Designing a minibinder against a Geodermatophilaceae ferredoxin

The target was a 2Fe-2S ferredoxin from Geodermatophilaceae, and the binder was a helical protein of 72 residues. All structures and outcomes here were computed, and none was measured.

Target sequence: MSYQRVCSLSEVADGEALPVSVGDGADAIELVVARHEGQVYALTDLCSHQDYPLSDGDVEIVDGVPTIECTWHGSCFDLRTGAPTNLPANKPVTTHPVRVEGDSIYVDVLVDTSAAETN

Starting design: QNPPIPGFDYTSPERKEKRRRFREIAKNTPSEEAYYALFDFIQKNASPELFDAAMDMLIAYAEALRRLKAAQ

The predicted pose of the binder on its target:
Amino acid sequence: MSYQRVCSLSEVADGEALPVSVGDGADAIELVVARHEGQVYALTDLCSHQDYPLSDGDVEIVDGVPTIECTWHGSCFDLRTGAPTNLPANKPVTTHPVRVEGDSIYVDVLVDTSAAETN
Amino acid sequence: QNPPIPGFDYTSPERKEKRRRFREIAKNTPSEEAYYALFDFIQKNASPELFDAAMDMLIAYAEALRRLKAAQ
Repeated sequence: MSYQRVCSLSEVADGEALPVSVGDGADAIELVVARHEGQVYALTDLCSHQDYPLSDGDVEIVDGVPTIECTWHGSCFDLRTGAPTNLPANKPVTTHPVRVEGDSIYVDVLVDTSAAETN
Repeated sequence: QNPPIPGFDYTSPERKEKRRRFREIAKNTPSEEAYYALFDFIQKNASPELFDAAMDMLIAYAEALRRLKAAQ
């Protein structure tokens, strides 16, 4: 509902990804901020296949689709939708709305009300 | 949890390229799941000094198999 400043635009190079935290202490939400062709994206910083941060990867273009790569097994996730573009991941990651104002990147962190179950 | 090989830099440009090449080879084949199972096996069982060689062999084998099928 409300946007929070997470980082500077200058901190995220095109084709790269930056880990950011939103919130305080135990309630902090870990996000990855990625940049491609001037557009900025924010996703939950966790691969849906294994508990591994997406922010260790870079933007990868998979069949013309800009993605963020998990470096564990190489699953890629569409920056716009969070959908996996290749195995072994088969579930999406959450994307979050982004607003750029000057050199500041703001993210509206979506509340996930789903039960915290492992599959 | 399945942690990475200790002391192994999965973010290096060389290993990133191997993952990219592997995705291309495995994609659009009936063997895709099997290829990723072999990748996972290598990642969990290869020593750090043998990981790259094992992945190179898997990639080369898969490439050779695709070339043989294309020639049929």

The binder's N-terminal loop lay against the target's Trp72, which it touched through Asn2, Pro4 and Tyr10. From helix 1, Lys16, Arg19 and Arg23 formed salt bridges with an acidic patch on the target, made of Asp58, Glu60 and Glu69. Helix 2 covered the target's His73 and the loop from Asn86 to Pro88. Each round introduced mutations into the best binder so far, called the reference, and compared the result with it.

Round 1. The mutations p.Lys16Glu/p.Arg23Gln changed helix 1. Lys16 had formed salt bridges with the target's Asp58 and Glu60, and Arg23 with Glu60 and Glu69. The pair appeared detrimental to predicted binding. The variant could not be placed reliably on the target, probably because the acidic patch had lost positive partners and now faced a negative charge.

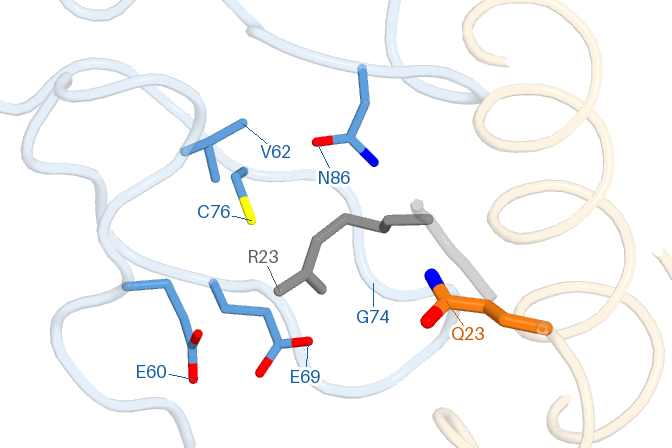
Position 23 in p.Arg23Gln, overlaid on the reference pose near target Glu60, Glu69 and Asn86, with the old side chain gray, the new one orange and target residues blue. In every panel, a dashed line is a polar contact in that particular model; the text goes by what most predictions agree on, which may be fewer bonds.

Round 2. In p.Pro4Ile/p.Tyr36Leu, the loop proline had rested on the target's Tyr52 and Trp72, while the helix 2 tyrosine had hydrogen-bonded to Asn86 and lain against Leu87 and Pro88. This binder was predicted to stick worse than the reference. Its position was uncertain. Isoleucine lacks proline's backbone constraint and leucine offers no hydroxyl, so either change could have been responsible.

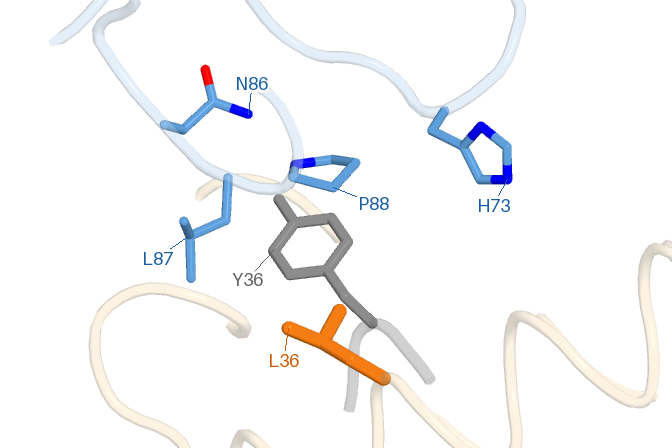
The mutation p.Tyr36Leu, overlaid on the reference pose beside target Asn86, Leu87 and Pro88.

Round 3. The binder was changed by p.Pro4Leu/p.Lys16Tyr, replacing the proline against the target's Tyr52 and Trp72 and the lysine paired with Asp58 and Glu60. What followed for modelled binding was impairment. No dependable arrangement emerged. Tyrosine cannot form lysine's salt bridges, and leucine may have loosened the loop.

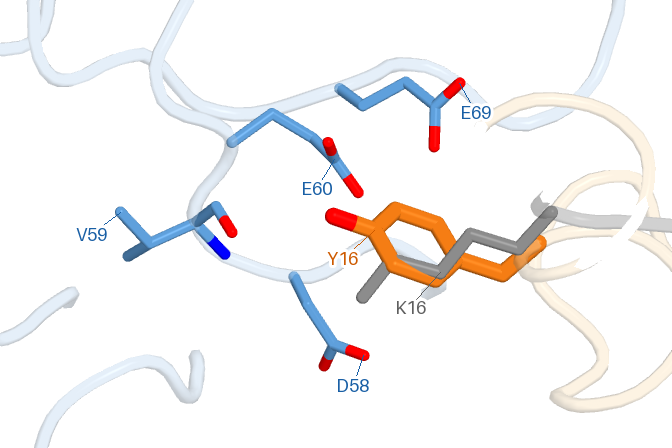
The mutation p.Lys16Tyr, overlaid on the reference pose near target Asp58, Glu60 and Glu69.

Round 4. The pair p.Arg23Tyr/p.Tyr36Leu altered both residues touching the target's Asn86. Arg23 had also reached Glu60, Glu69, Cys76 and the Gly74 backbone, and Tyr36 had covered Leu87 and Pro88. On this prediction, the pair would make binding weaker. The docking was unresolved. Tyrosine is long, but it presumably could not stand in for arginine's charge, and Leu36 may have added to the loss.

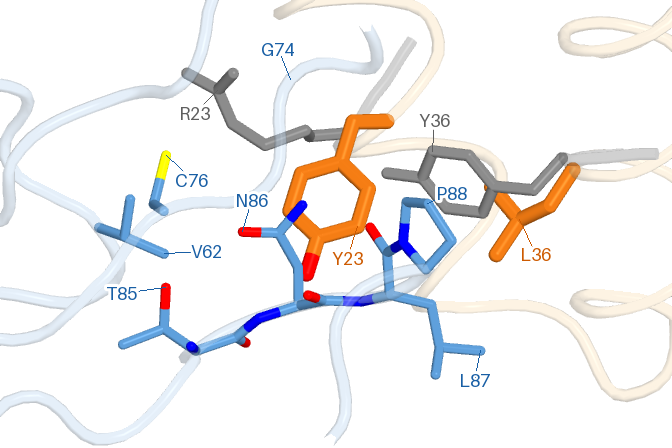
The mutations p.Arg23Tyr/p.Tyr36Leu, overlaid on the reference pose near target Cys76, Asn86, Leu87 and Pro88.

Round 5. With p.Glu32Asp/p.Glu33Asp, neighboring acids in helix 2 were shortened. Glu32 had leaned on the target's Leu87, which Glu33 only grazed. The modelled interface was plausibly less stable. It had no well-defined geometry. Charge was unchanged, so shorter reach or aspartate's poorer fit in helices was the likelier cause.

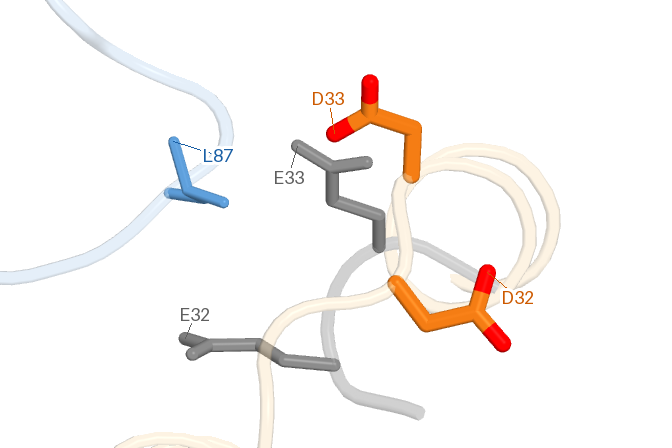
The mutations p.Glu32Asp/p.Glu33Asp beside target Leu87.

Round 6. The mutations p.Lys27Trp/p.Phe39Trp replaced a loop lysine paired with the target's Asp63 and a helix 2 phenylalanine resting on His73. The predicted association was disfavored relative to the reference. The binder found no clear seat. A salt bridge was no longer possible at position 27, and the larger ring at 39 may have fitted His73 poorly.

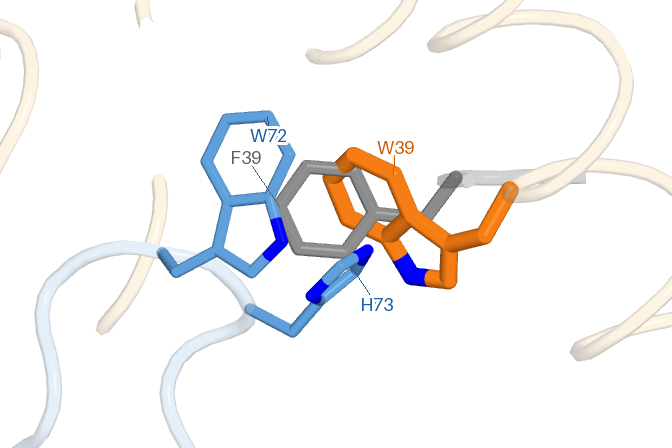
The mutation p.Phe39Trp, overlaid on the reference pose near target Trp72 and His73.

Round 7. In p.Pro3Met/p.Asp40Glu, the loop proline had brushed the target's Trp72, and the helix 2 aspartate had touched and hydrogen-bonded to His73. The pair appeared beneficial to predicted binding, and this variant became the reference. Met3 still only brushed Trp72, whereas Glu40 bonded to the target's His49 instead of His73. Elsewhere, binder Tyr10 met Thr71, and Arg19 and Tyr36 gained hydrogen bonds to the backbones of Thr71 and Leu87, respectively. Glutamate's extra reach may have let the binder settle better, though Met3 could have contributed.

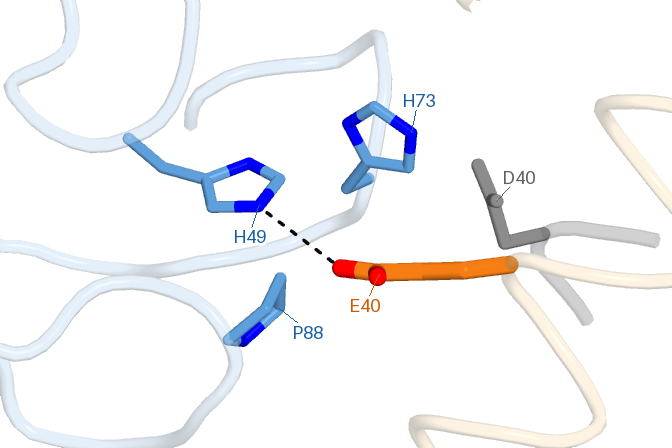
The mutation p.Asp40Glu among target His49, His73 and Pro88.

Round 8. The pair p.Thr11Trp/p.Arg19Tyr changed a loop threonine touching the target's Asp56 and a helix 1 arginine that paired with Glu69 and held Thr71 through packing and a backbone hydrogen bond. This binder was expected to stick far worse than the reference. No trustworthy complex was obtained. Tyrosine probably could not reproduce arginine's charged, branched tip, and tryptophan may have crowded the loop.

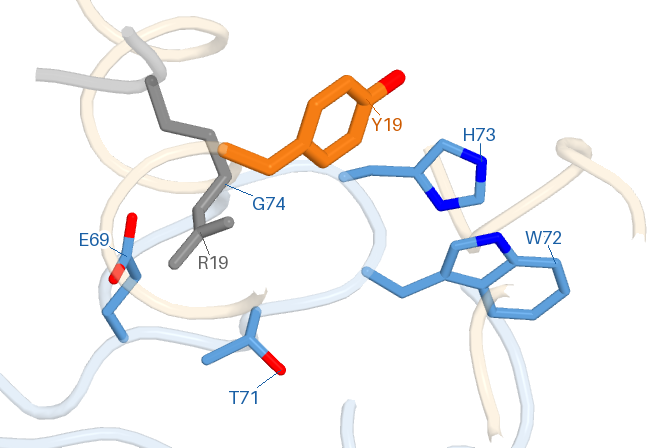
The mutation p.Arg19Tyr, overlaid on the reference pose near target Glu69, Thr71 and Trp72.

Round 9. The binder was changed by p.Arg23Asp/p.Phe39Val. Arg23 had bridged the target's Glu60 and Glu69, and Phe39 had covered His73. Severe impairment of computed binding followed. The orientation was left undetermined. Aspartate would be expected to repel the glutamates, and valine offers little surface to His73. Like glutamine and tyrosine before it, aspartate lacked the positive charge of Arg23, although none was tried alone.

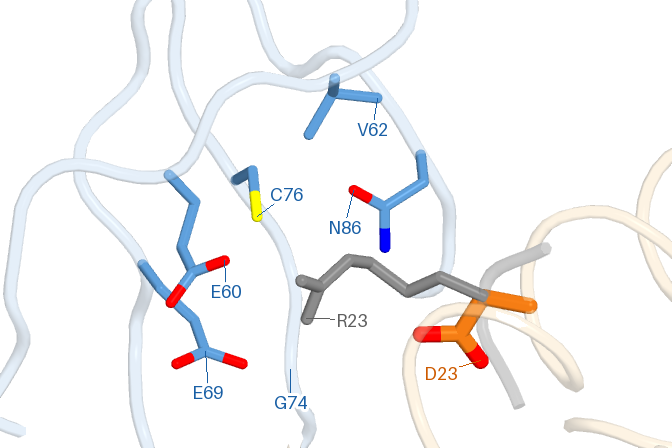
The mutation p.Arg23Asp, overlaid on the reference pose near target Glu60, Glu69 and Cys76.

Round 10. The mutations p.Glu33Lys/p.Glu40Phe both fell in helix 2, where Glu33 had skimmed the target's Leu87 and Glu40 had bonded to His49. On this prediction, they would leave binding about the same, and the reference was kept. Lys33 remained peripheral, while Phe40 lay against His49 and His73. Aromatic packing may have made up for the lost hydrogen bond, suggesting that position 40 did not need a charge.

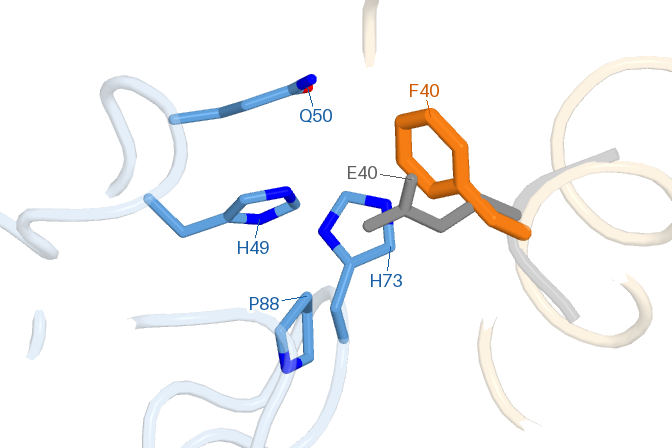
The mutation p.Glu40Phe beside target His49 and His73.

Round 11. In p.Tyr10Ile/p.Arg20Glu, the loop tyrosine had lain across the target's Thr71 and Trp72, whereas the helix 1 arginine had no lasting target contact. The predicted interface was plausibly much less stable. Its arrangement could not be established. Isoleucine lacks a flat ring to set against Trp72, and Glu20 may have weakened the attraction of helix 1 to the acidic patch even without touching it.

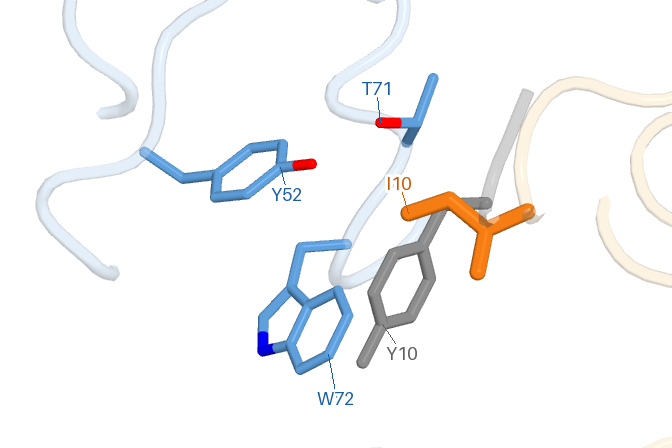
The mutation p.Tyr10Ile near target Tyr52, Thr71 and Trp72.

Round 12. The pair p.Lys16Arg/p.Arg19Lys swapped basic residues in helix 1. Lys16 had engaged the target's Asp58 and Glu60, and Arg19 had engaged Glu69 and Thr71. The computed association was strongly disfavored relative to the reference. No convincing placement was found. Since net charge was conserved, side-chain length and hydrogen-bonding geometry probably mattered at one or both sites.

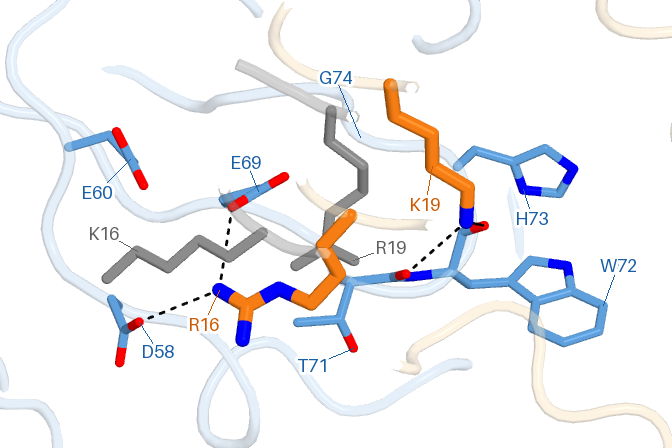
The mutations p.Lys16Arg/p.Arg19Lys near target Asp58, Glu60, Glu69 and Thr71.

Round 13. With p.Tyr10Phe/p.Glu40Asp, the ring against the target's Thr71 and Trp72 lost its hydroxyl, and the acid bonded to His49 was shortened. The pair appeared detrimental to modelled binding. The binding mode was ambiguous. Aspartate may have fallen short of His49, which the larger glutamate and phenylalanine had both reached. A role for the Tyr10 hydroxyl remained possible, although the earlier contacts did not show one.

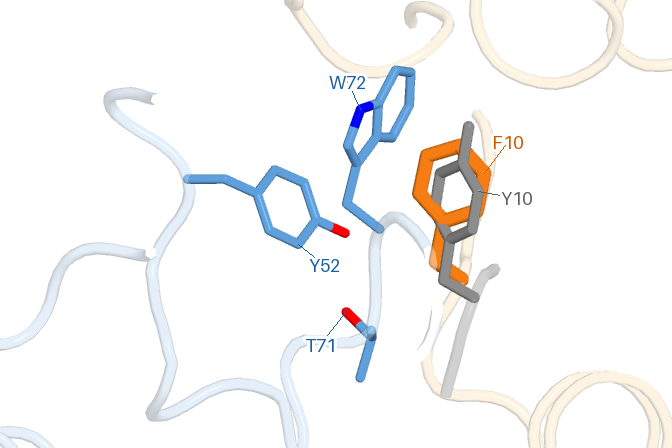
The mutation p.Tyr10Phe near target Tyr52, Thr71 and Trp72.

Round 14. The mutations p.Asn2His/p.Met3Leu changed the N-terminus, where Asn2 had rested on the target's Trp72 and Met3 had touched it lightly. This binder was predicted to stick worse than the reference. It could not be positioned with confidence. Histidine may have suited Trp72 less well, but such modest contacts did not really explain the result.

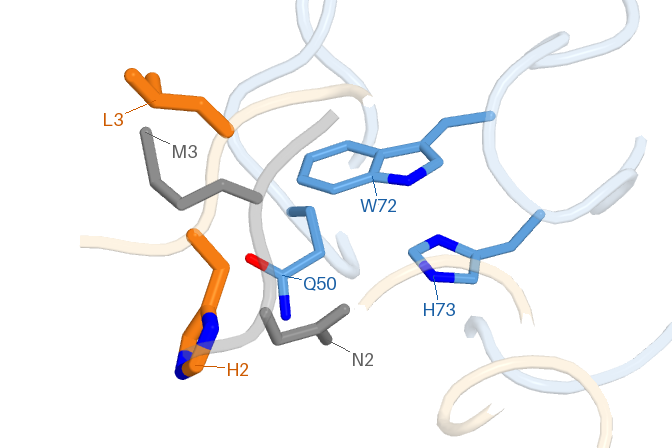
The mutations p.Asn2His/p.Met3Leu near target Gln50, Trp72 and His73.

Round 15. The binder was changed by p.Ile5Leu/p.Arg15Trp, in the N-terminal loop and helix 1, respectively. Neither old residue had made a consistent target contact. A large enhancement of predicted binding followed, and this variant became the reference. Leu5 stayed clear of the target, but Trp15 hydrogen-bonded to the Thr71 backbone, and the binder shifted. Its Arg19 now packed against Glu69, Arg23 reached Val62, and its own Asp56, in helix 3, bonded to Trp72. In exchange, binder Thr11 left the target's Asp56, and Arg19 and Arg23 lost their bonds to the target backbone. The indole, a rigid hydrogen-bond donor, may have anchored the new orientation, though its effect was not separated from that of Leu5.

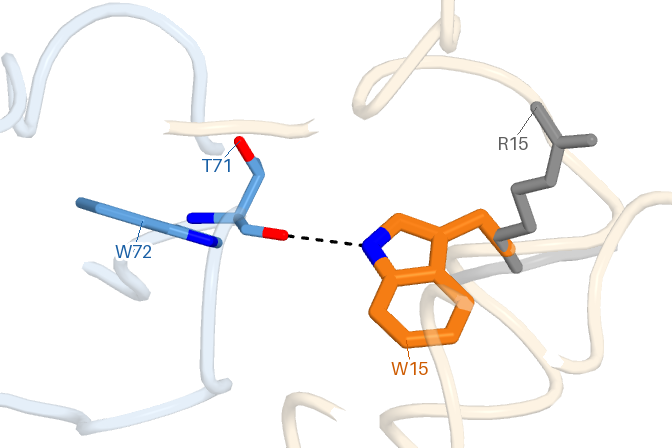
The mutation p.Arg15Trp beside target Thr71 and Trp72.

Round 16. In p.Met3Gly/p.Trp15Arg, the methionine had grazed the target's Trp72 and the tryptophan had bonded to the Thr71 backbone. On this prediction, the pair would make binding far weaker. Gly3 still grazed Trp72, but Arg15 made no regular contact, and the binder moved again. The new contacts with the target's Glu69, Val62 and Trp72 disappeared, Arg19 returned to the Thr71 backbone, and binder Glu32 and Tyr36 engaged Leu87. This reversal with Leu5 still present pointed toward Trp15 as the anchor, although glycine's flexibility may also have cost something.

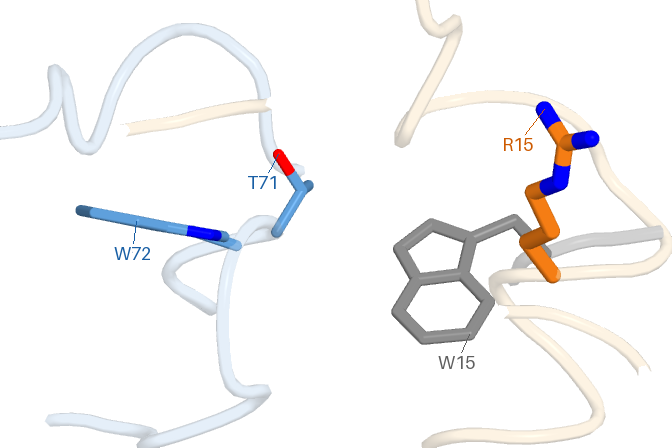
The mutation p.Trp15Arg beside target Thr71 and Trp72.

Round 17. The pair p.Pro30Glu/p.Tyr61Ile altered a loop proline and a helix 3 tyrosine, both of which had packed against the target's Leu87. The modelled interface was plausibly far less stable. Neither new residue kept a steady hold on the target. A charged glutamate and a smaller isoleucine probably could not supply the nonpolar cover that the rings had given Leu87.

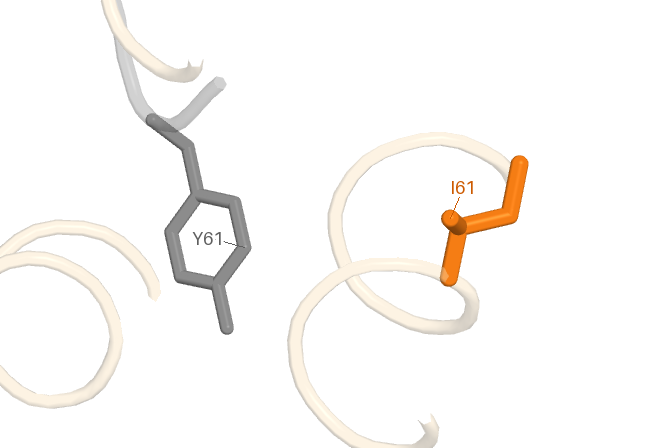
The mutation p.Tyr61Ile, with the old binder overlaid on the new pose and no target residue near enough to be drawn.

The best design overall came from round 15 and carried p.Pro3Met/p.Ile5Leu/p.Arg15Trp/p.Asp40Glu. Its interface was modelled with confidence, and it was predicted to bind far better than the starting design.

Final design: QNMPLPGFDYTSPEWKEKRRRFREIAKNTPSEEAYYALFEFIQKNASPELFDAAMDMLIAYAEALRRLKAAQ

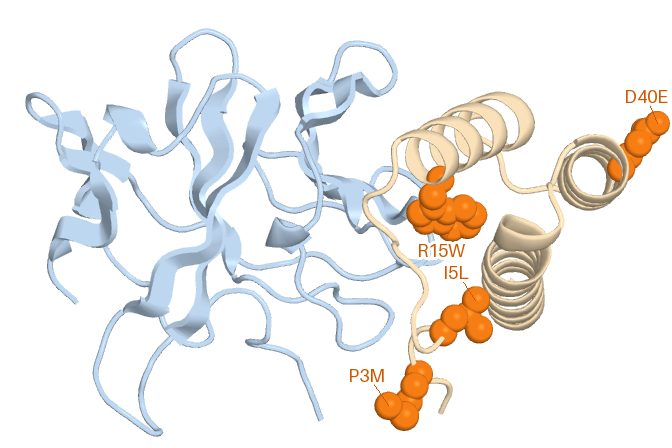
The whole final complex, with the target pale blue, the binder pale orange and side chains differing from the start as orange spheres.

What the predictions favored was, first, a basic face on helix 1. Binder Lys16 paired with the target's Asp58 and Glu60, Arg19 with Glu69, and Arg23 with Glu60 and Glu69 while also lying against Val62 and Cys76. Second, they favored rings around the target's Thr71 and Trp72: binder Pro4 against Tyr52 and Trp72, Tyr10 across Thr71 and Trp72, and Trp15 bonded to the Thr71 backbone, with binder Asp56 accepting a hydrogen bond from Trp72. Third, they favored nonpolar cover for the target's His73, Leu87 and Pro88. In the final model this came from binder Pro30 and from Met57, Ala60, Tyr61 and Ala64 of helix 3, rather than from helix 2, which had covered that surface at the start.

The predictions argued against neutral or acidic residues at binder positions 16, 19 and 23, against swapping Lys16 and Arg19, and against removing the rings at 4, 10, 15, 30 and 61. Positions 33 and 40 tolerated lysine and phenylalanine together in the earlier orientation. Because mutations always came in pairs, each preference for a single position remained an inference.